# Reviewing a minibinder against a Fur-family ferric uptake regulator

The site on this Halobacteroidaceae ferric uptake regulator mixes hydrophobic side chains with charges of both signs, spread over helices and loops. A binder has to cover the greasy surface without stranding polar groups away from water or a partner.

Target sequence: MALKTEKDSKVRGIISDIRWQTDLHLTSQRKVILETLIENSDQHLSVDDIYSLIKEKNDFIGLATIYRNLDLLEELGVVVKRNFDDKSAKYEFIFGDKLKHHHLICESCGKVMEIENFLPDGLKEEVMETKEFQITDYSLQIYGYCKECRSNS

Starting binder: QRRREEEEIRRFYREILRRIIKYFRRSGNDDYRFVDRVYENSPNMSLEDLREFLISFLYALLSSLQ

The predicted pose of the binder on its target:
């Protein structure tokens, strides 16, 4: 990684002083949970999905360990647990460039589509004018029918 | 626009750092107090460096859980 400024060099010095090398060099099959989430960061995965993906890598981690690690990652804000349908909770890895993922949820098949920052210009102003409410953050869950379900109703 | 998105991403990474600090304080584990220093310096870190640190930290943390 190239150094660009003296400020960047100082920051890297602080990171290296924080002795992460020992932990980063530890080999652990439990790292595979995080790897699986990162590799599938554009998807919403159930615990069973994660278990199956790990098994495909010729690794084995018990379901209890997966739940425990997901609980920690959720507490840290790295994953979000969502219930898009009535069957099972899904986990989304949100550690990326697009923090505010808005969702289109198909009410028929349960498909979840990601949409990016989607706030029409002037909406914040309109809400302030009509409700005297200042928007500081939002997350949209939009329900409807995907292309296939809309066609097959 | 793009600059606003980068500021939001930085706030998100800083919030993760804050939750990590809170987690270890609540559990009584002082081994990771260096994360406080990273949090204090995080306004001066690039987003790439923040992301790299957080990913590396998460790998180490999950490895230590068993």

All structures and binding outcomes here are computed predictions, not experimental measurements.

The binder has 66 residues in three helices. Each variant is built on, and compared with, the incumbent, the best design so far. Substitutions always refer to the binder.

## Ile16→Val

Ile16, in the binder's first helix, rests against target Val78 and Phe95. Against the starting design, the variant wins on predicted affinity and becomes the incumbent. Valine keeps the Val78 contact and gives up Phe95. Shedding a methyl group may let the helix settle more comfortably.

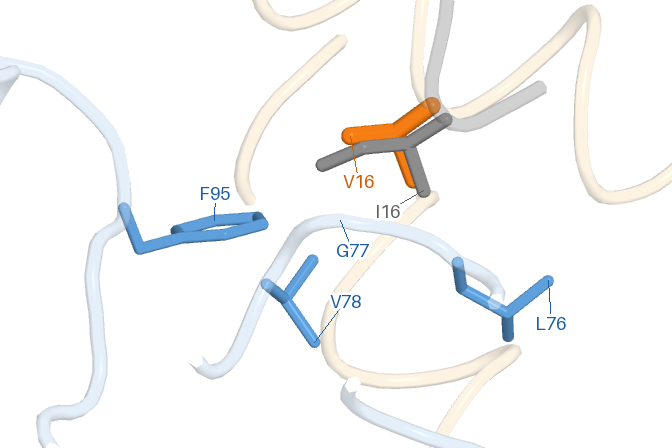
Ile16→Val near target Leu76, Val78 and Phe95, with the old side chain gray, the new one orange and target residues blue. Here and below, any dashes link polar atoms that lie close in one sampled model; the discussion ignores those that don't recur across predictions.

## Glu5→Arg/Glu52→Lys

Neither Glu5, in the first helix, nor Glu52, in the third, touches the target consistently. This variant is predicted to bind more tightly, and both substitutions carry forward. Arg5 lies against target Asp97 and hydrogen-bonds to its backbone, while Lys52 finds no lasting partner. The new contact or the more positive overall charge could be responsible.

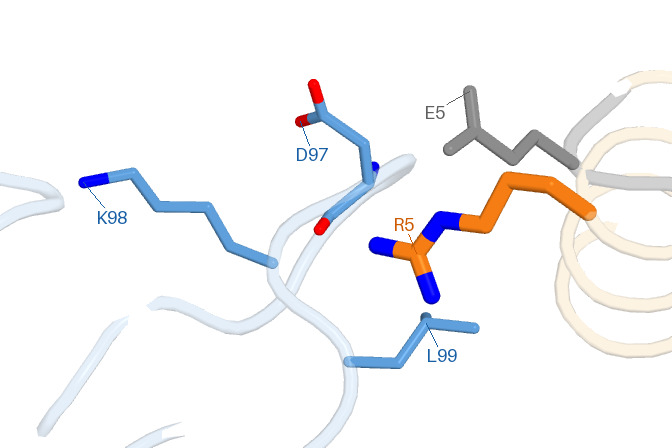
Glu5→Arg beside target Asp97, Lys98 and Leu99.

## Arg19→Asp

Arg19, in the first helix, hydrogen-bonds to the backbone of target Glu75 and leans on Leu76. Predicted affinity falls sharply relative to the incumbent, and no reliable bound arrangement emerges. Aspartate is probably too short to cover the leucine, cannot donate the hydrogen bond, and brings negative charge toward target Glu74 and Glu75.

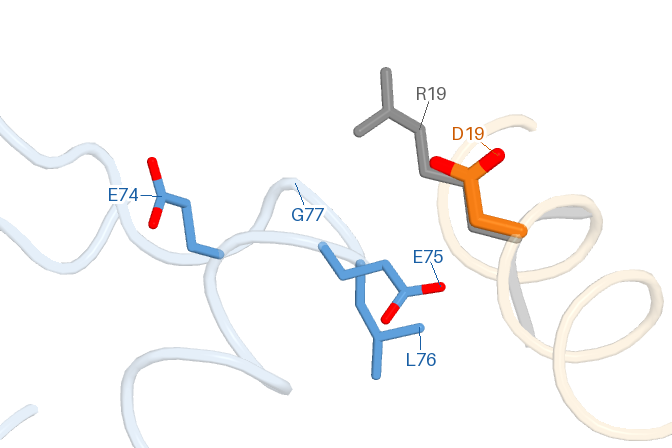
Arg19→Asp overlaid on the earlier pose, with target Glu74, Glu75 and Leu76.

## Arg26→Glu/Phe57→Val/Leu58→Met

Arg26, in the first helix, forms a salt bridge with target Glu75. In the third, Phe57 grazes target Ile18 and Leu58 meets Val78. Binding probably persists about unchanged, so the incumbent stays. Glu26 loses the bridge, Val57 touches target Trp20, and Met58 spreads across Leu76, Val78 and Phe95. Added packing may offset the lost ion pair, or neither may matter much.

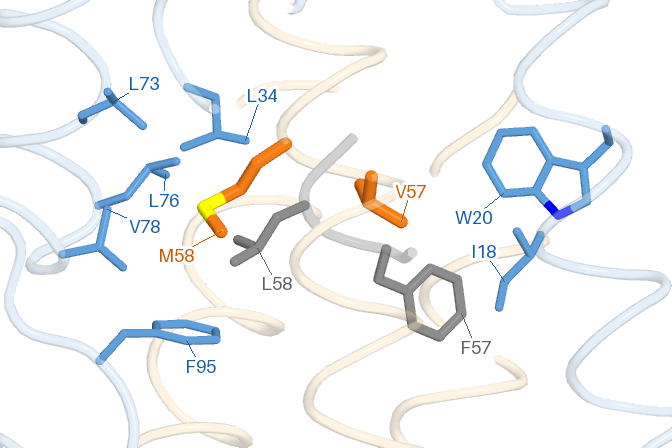
Leu58→Met and Phe57→Val among target Ile18, Trp20, Leu76, Val78 and Phe95.

## Phe34→Lys

Phe34, in the second helix, contacts target Ile14. The variant shows essentially unchanged predicted binding and is not adopted. Lys34 lies along target Ile18 and Gln21, hydrogen-bonding to the latter. Its carbon chain and polar tip seem an adequate exchange for the ring.

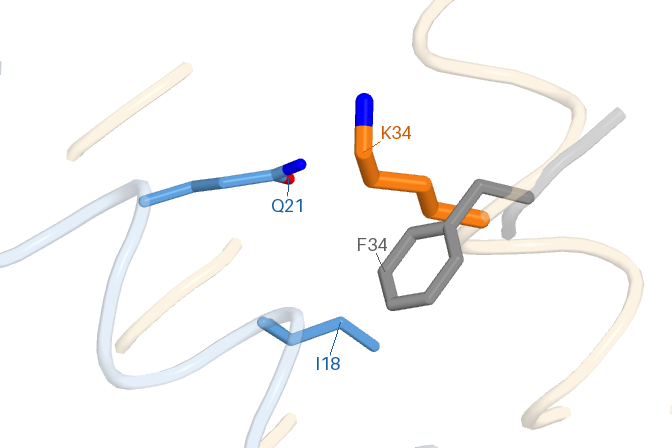
Phe34→Lys near target Ile18 and Gln21, with the old binder overlaid on the new pose.

## Phe12→Leu/Leu54→Lys

Phe12, in the first helix, nestles against target Ile94, Phe95 and Leu99, and Leu54, in the third, also meets Phe95. Against the incumbent, this variant loses heavily on predicted affinity and has no dependable docked position. Shrinking one side chain and charging the other plausibly spoils the same hydrophobic cluster, though their shares cannot be separated.

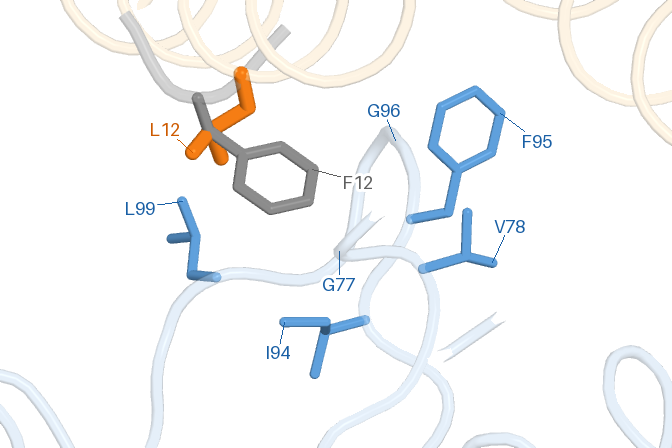
Phe12→Leu beside target Ile94, Phe95 and Leu99.

## Ile9→Lys/Phe12→His/Arg26→Lys

Along the first helix, Ile9 covers target Gly96 and Asp97, Phe12 meets Ile94, Phe95 and Leu99, and Arg26 pairs with Glu75. The variant is predicted to bind more loosely. Lys9 forms a salt bridge with target Asp97, and Lys26 preserves the one with Glu75. His12 hydrogen-bonds to the target's Gly77 backbone and keeps Ile94, but lets go of Phe95 and Leu99. Binder Arg5 also loses its hold. The new polar bonds apparently do not repay the lost packing.

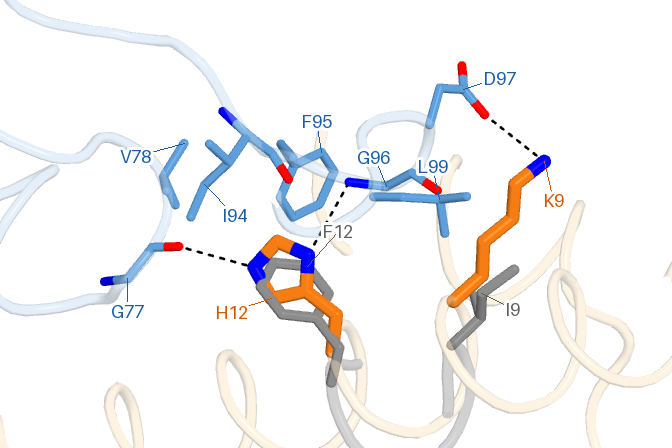
Phe12→His and Ile9→Lys near target Gly77, Ile94, Phe95, Asp97 and Leu99.

## Ile9→Gln/Arg51→Tyr/Ser63→Ala

Ile9 lies over target Gly96 and Asp97. In the third helix, Arg51 rests on target Phe95 and Ser63 brushes Arg30. Predicted affinity falls relative to the incumbent. Gln9 hydrogen-bonds to the target's Gly96 backbone, Tyr51 covers Phe95 and Gly96, and the Ala63 backbone bonds to Arg30. As in the previous variant, a polar residue at position 9 coincides with Arg5 leaving target Asp97, which suggests, without proving, that isoleucine suits this loop better.

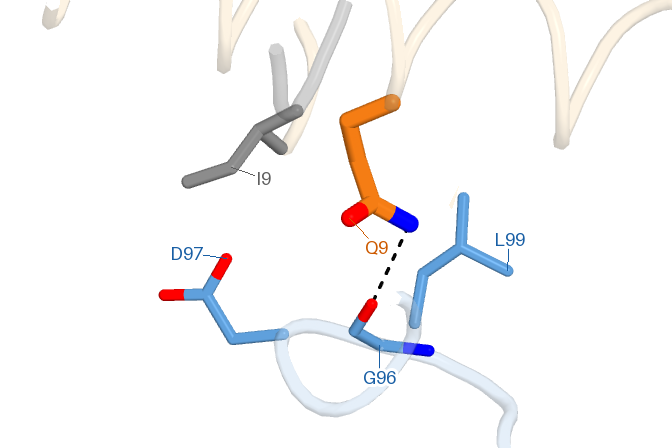
Ile9→Gln beside target Gly96, Asp97 and Leu99.

## Phe34→Leu

The incumbent's Phe34 sits against target Ile14. With leucine there, binding probably stays much the same, and phenylalanine is retained. Leu34 touches target Ile18 instead. Together with the lysine result, this suggests that the position does not need a ring in this design.

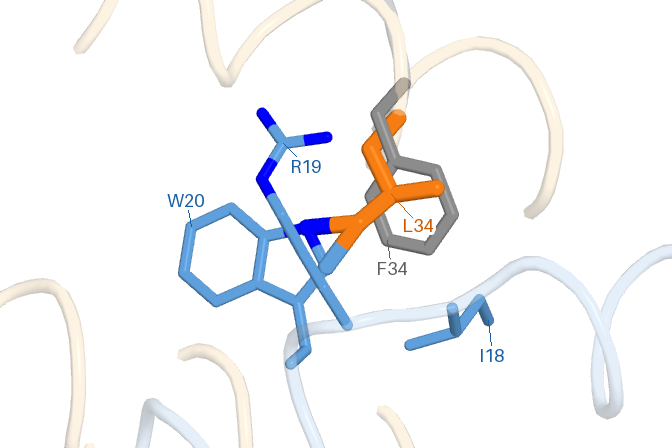
Phe34→Leu near target Ile18, Arg19 and Trp20, with the old binder overlaid on the new pose.

## Ser56→Asp/Tyr59→Glu

In the third helix, Ser56 has no regular partner, whereas Tyr59 lies across target Lys31, Leu34 and Glu35. The variant shows much poorer predicted binding, with no trustworthy model of the complex. Removing a broad ring and placing an acid near target Glu35 is a likely cause, although Asp56 may contribute.

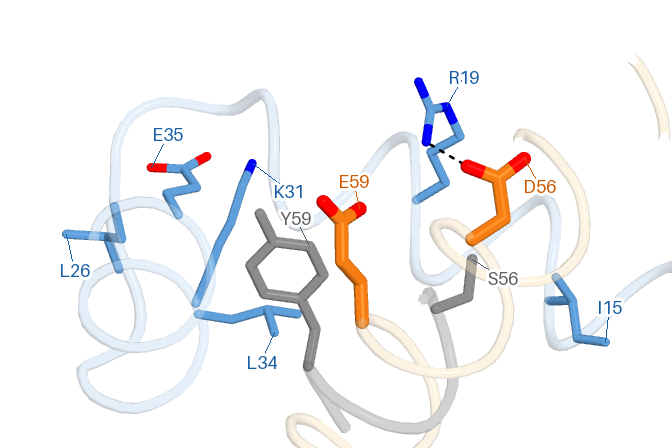
Tyr59→Glu and Ser56→Asp with target Arg19, Leu26, Lys31, Leu34 and Glu35.

## Asn41→Glu

Asn41, in the second helix, only skims target Lys7. The variant roughly ties with the incumbent on predicted affinity and is set aside. Glu41 does reach target Lys10 and forms a salt bridge, but such a pair may gain little over leaving both charges in water.

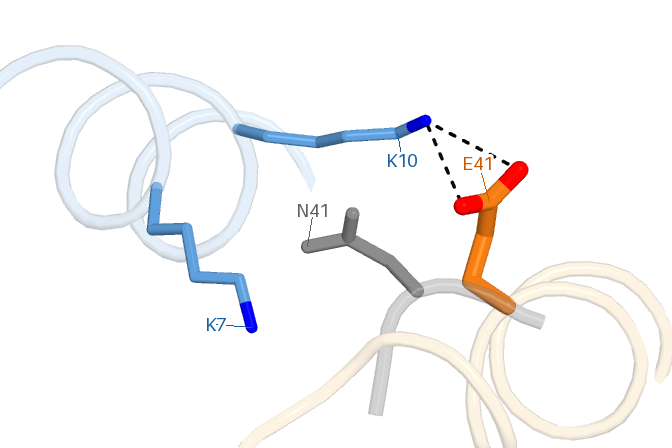
Asn41→Glu near target Lys7 and Lys10.

## Val16→Met

Val16 contacts target Val78. The methionine variant is predicted to bind more loosely than the incumbent. Met16 reaches both Val78 and Phe95 on the target, as isoleucine did, while binder Arg5 slips off target Asp97. Both larger residues trail valine, so space here is probably limited.

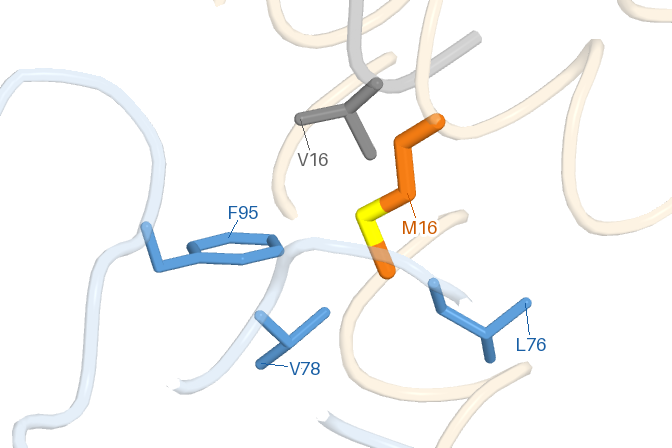
Val16→Met beside target Leu76, Val78 and Phe95.

## Asn44→Arg/Arg51→Tyr/Leu61→Ala

Asn44, at the end of the second helix, has no persistent contact. In the third, Arg51 lies on target Phe95 and Leu61 on Leu72. Predicted affinity rises, and this variant becomes the incumbent.

Arg44 rests against target Lys7 despite their like charges, Tyr51 keeps Phe95, and Ala61 hardly reaches Leu72 and Leu76. Elsewhere, binder Lys52 gains target Thr22, and binder Phe53 and Ser56 gain Trp20. A smaller residue at 61 may let the third helix reseat, but no substitution can be credited alone. Tyr51 also appeared in an earlier variant that lost.

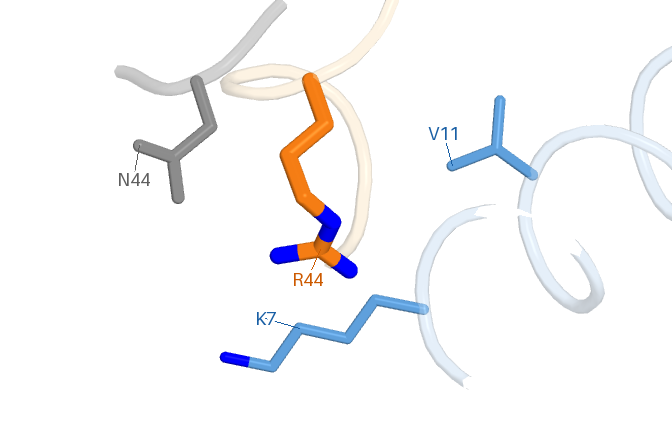
Asn44→Arg near target Lys7 and Val11.

## Arg25→Lys

Arg25, in the first helix, makes no sustained contact with the target. Binding probably remains about level, and arginine stays. Lys25 is equally unengaged, as might be expected when the charge is conserved away from the interface.

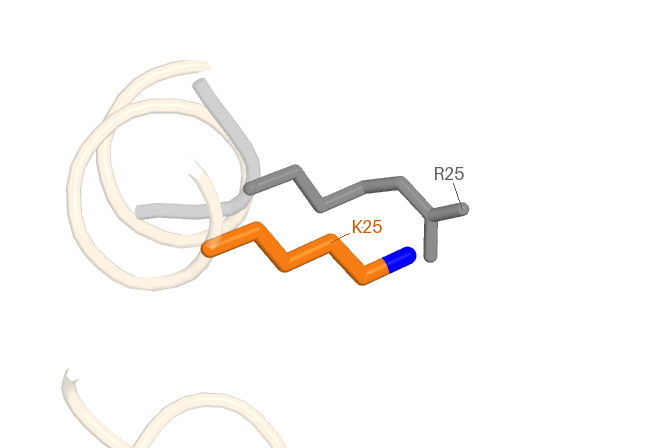
Arg25→Lys, with no target residue close enough to be drawn.

## Phe53→Leu

Phe53, in the third helix, packs against target Ile14, Ile15 and Trp20. The variant shows nearly unchanged predicted binding and is not kept. Leu53 only grazes target Ile14 and Trp20, while binder Asp31 gains a salt bridge with target Arg19 and binder Leu58 reaches target Leu34. These adjustments may compensate for the missing ring.

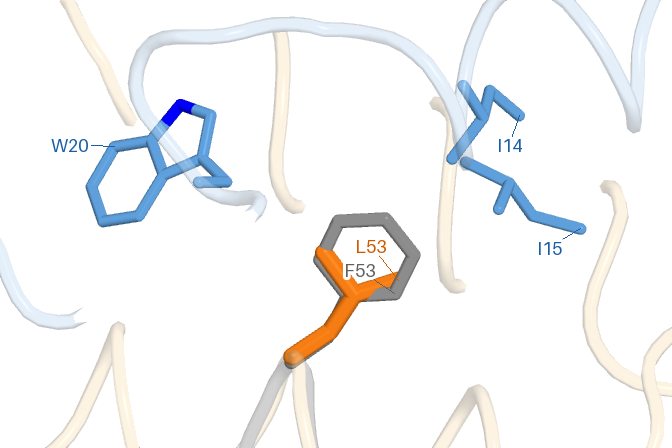
Phe53→Leu beside target Ile14, Ile15 and Trp20.

## Tyr23→Phe

Tyr23, in the first helix, leans on target Leu72. Against the incumbent, the variant wins on predicted affinity and takes its place. Phe23 keeps that contact without a hydroxyl, which may be costly to bury beside a leucine. The second helix also changes partners: binder Asp31 moves from target Trp20 to Leu26, and binder Phe34 from target Ile14 and Asp17 to Thr22 and His25. The gain may therefore not be purely local.

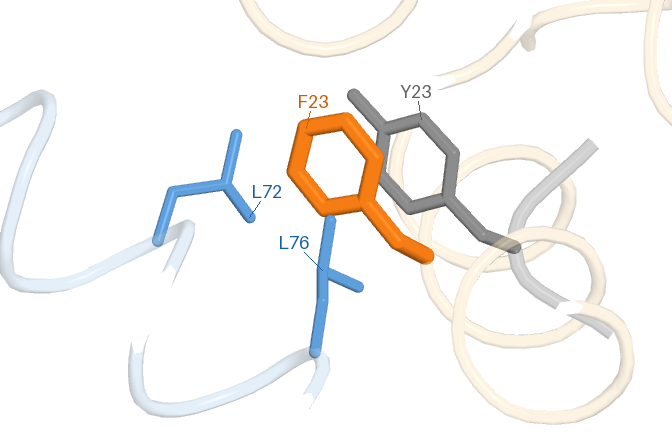
Tyr23→Phe near target Leu72 and Leu76.

## Phe34→Tyr/Arg37→Asp

In the second helix, Phe34 now covers target Gln21, Thr22 and His25, while Arg37 pairs with Asp17 and lies along Ile18. The variant is predicted to bind far more loosely. The pose shifts, leaving Tyr34 on target Trp20 and Asp37 scarcely touching Ile14. Since position 34 tolerated earlier changes, the charge reversal facing target Asp17 is the likelier cause, though those changes were made on an older incumbent.

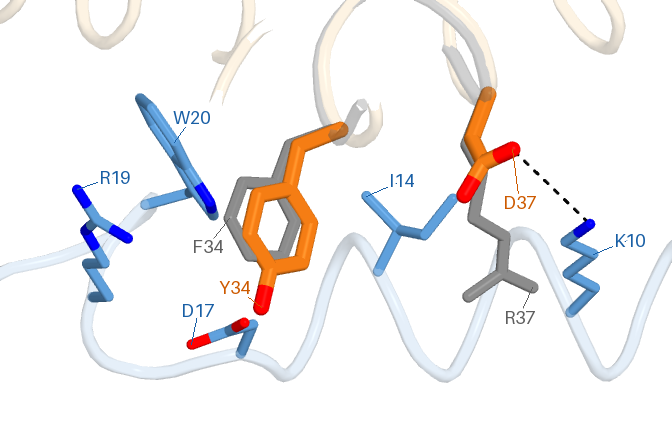
Phe34→Tyr and Arg37→Asp near target Ile14, Asp17 and Trp20, with the old binder overlaid on the new pose.

## Arg5→Gln/Tyr13→Phe/Ser63→Thr

In the first helix, Arg5 no longer has a steady partner and Tyr13 touches target Gly96. In the third, Ser63 hydrogen-bonds to the backbone of target Gln29. Predicted affinity falls steeply, and no convincing bound pose is found. Threonine's extra methyl might crowd the target loop, but the contacts do not explain so large a loss from such modest changes.

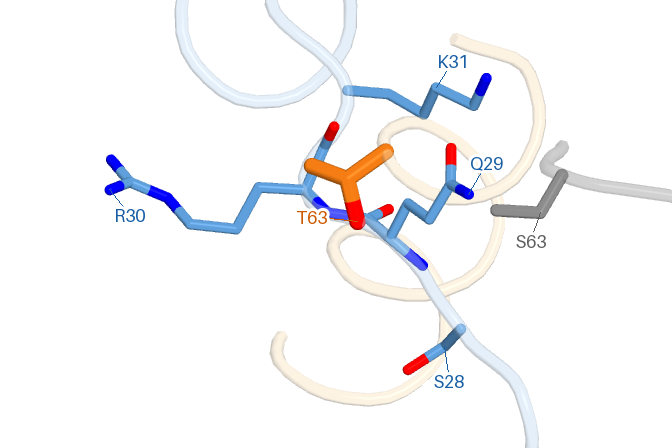
Ser63→Thr overlaid on the earlier pose, with target Ser28, Gln29, Arg30 and Lys31.

## The resulting design

The best design overall is the Tyr23→Phe variant, which carries Glu5→Arg/Ile16→Val/Tyr23→Phe/Asn44→Arg/Arg51→Tyr/Glu52→Lys/Leu61→Ala. It is predicted to bind far better than the starting design, and its interface is modelled with confidence.

Final binder: QRRRREEEIRRFYREVLRRIIKFFRRSGNDDYRFVDRVYENSPRMSLEDLYKFLISFLYAALSSLQ

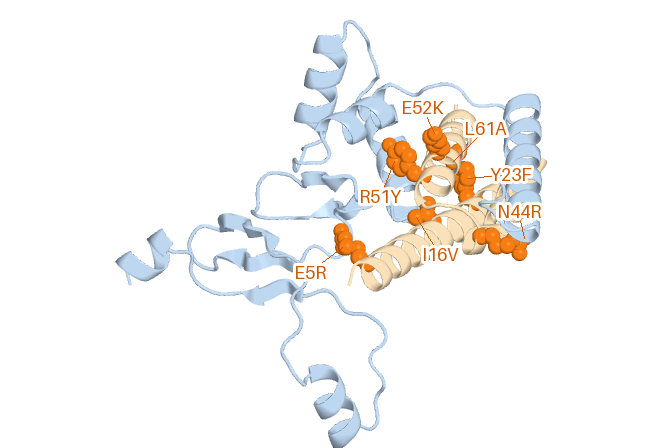
The whole final complex, with the target pale blue, the binder pale orange and side chains that differ from the start as orange spheres.

## What this target wants

The predictions favor a well-fitted hydrophobic face over target Leu72, Leu76, Val78 and the loop from Ile94 to Leu99. Single substitutions support a small valine at binder position 16 and phenylalanine over tyrosine at 23. Combined substitutions suggest keeping Ile9, aromatic Phe12 and nonpolar Leu54. At the other end of the third helix, the models favor Tyr59 against target Lys31 and Leu34, with binder Leu62 and Leu65 packing nearby, though those leucines are untested.

Among polar residues, binder Arg19, which bonds to the target's Glu75 backbone, has the clearest support. Binder Arg37, opposite target Asp17, and Ser63, against the Gln29 backbone, also look worth preserving. Binder positions 25, 34, 41 and 53 tolerate the single substitutions tried.

The predictions argue against acids at binder position 19 and probably at 37 and 59, against extra bulk at 16, and against trading hydrophobic coverage of the target's Ile94 to Leu99 loop for new hydrogen bonds or salt bridges.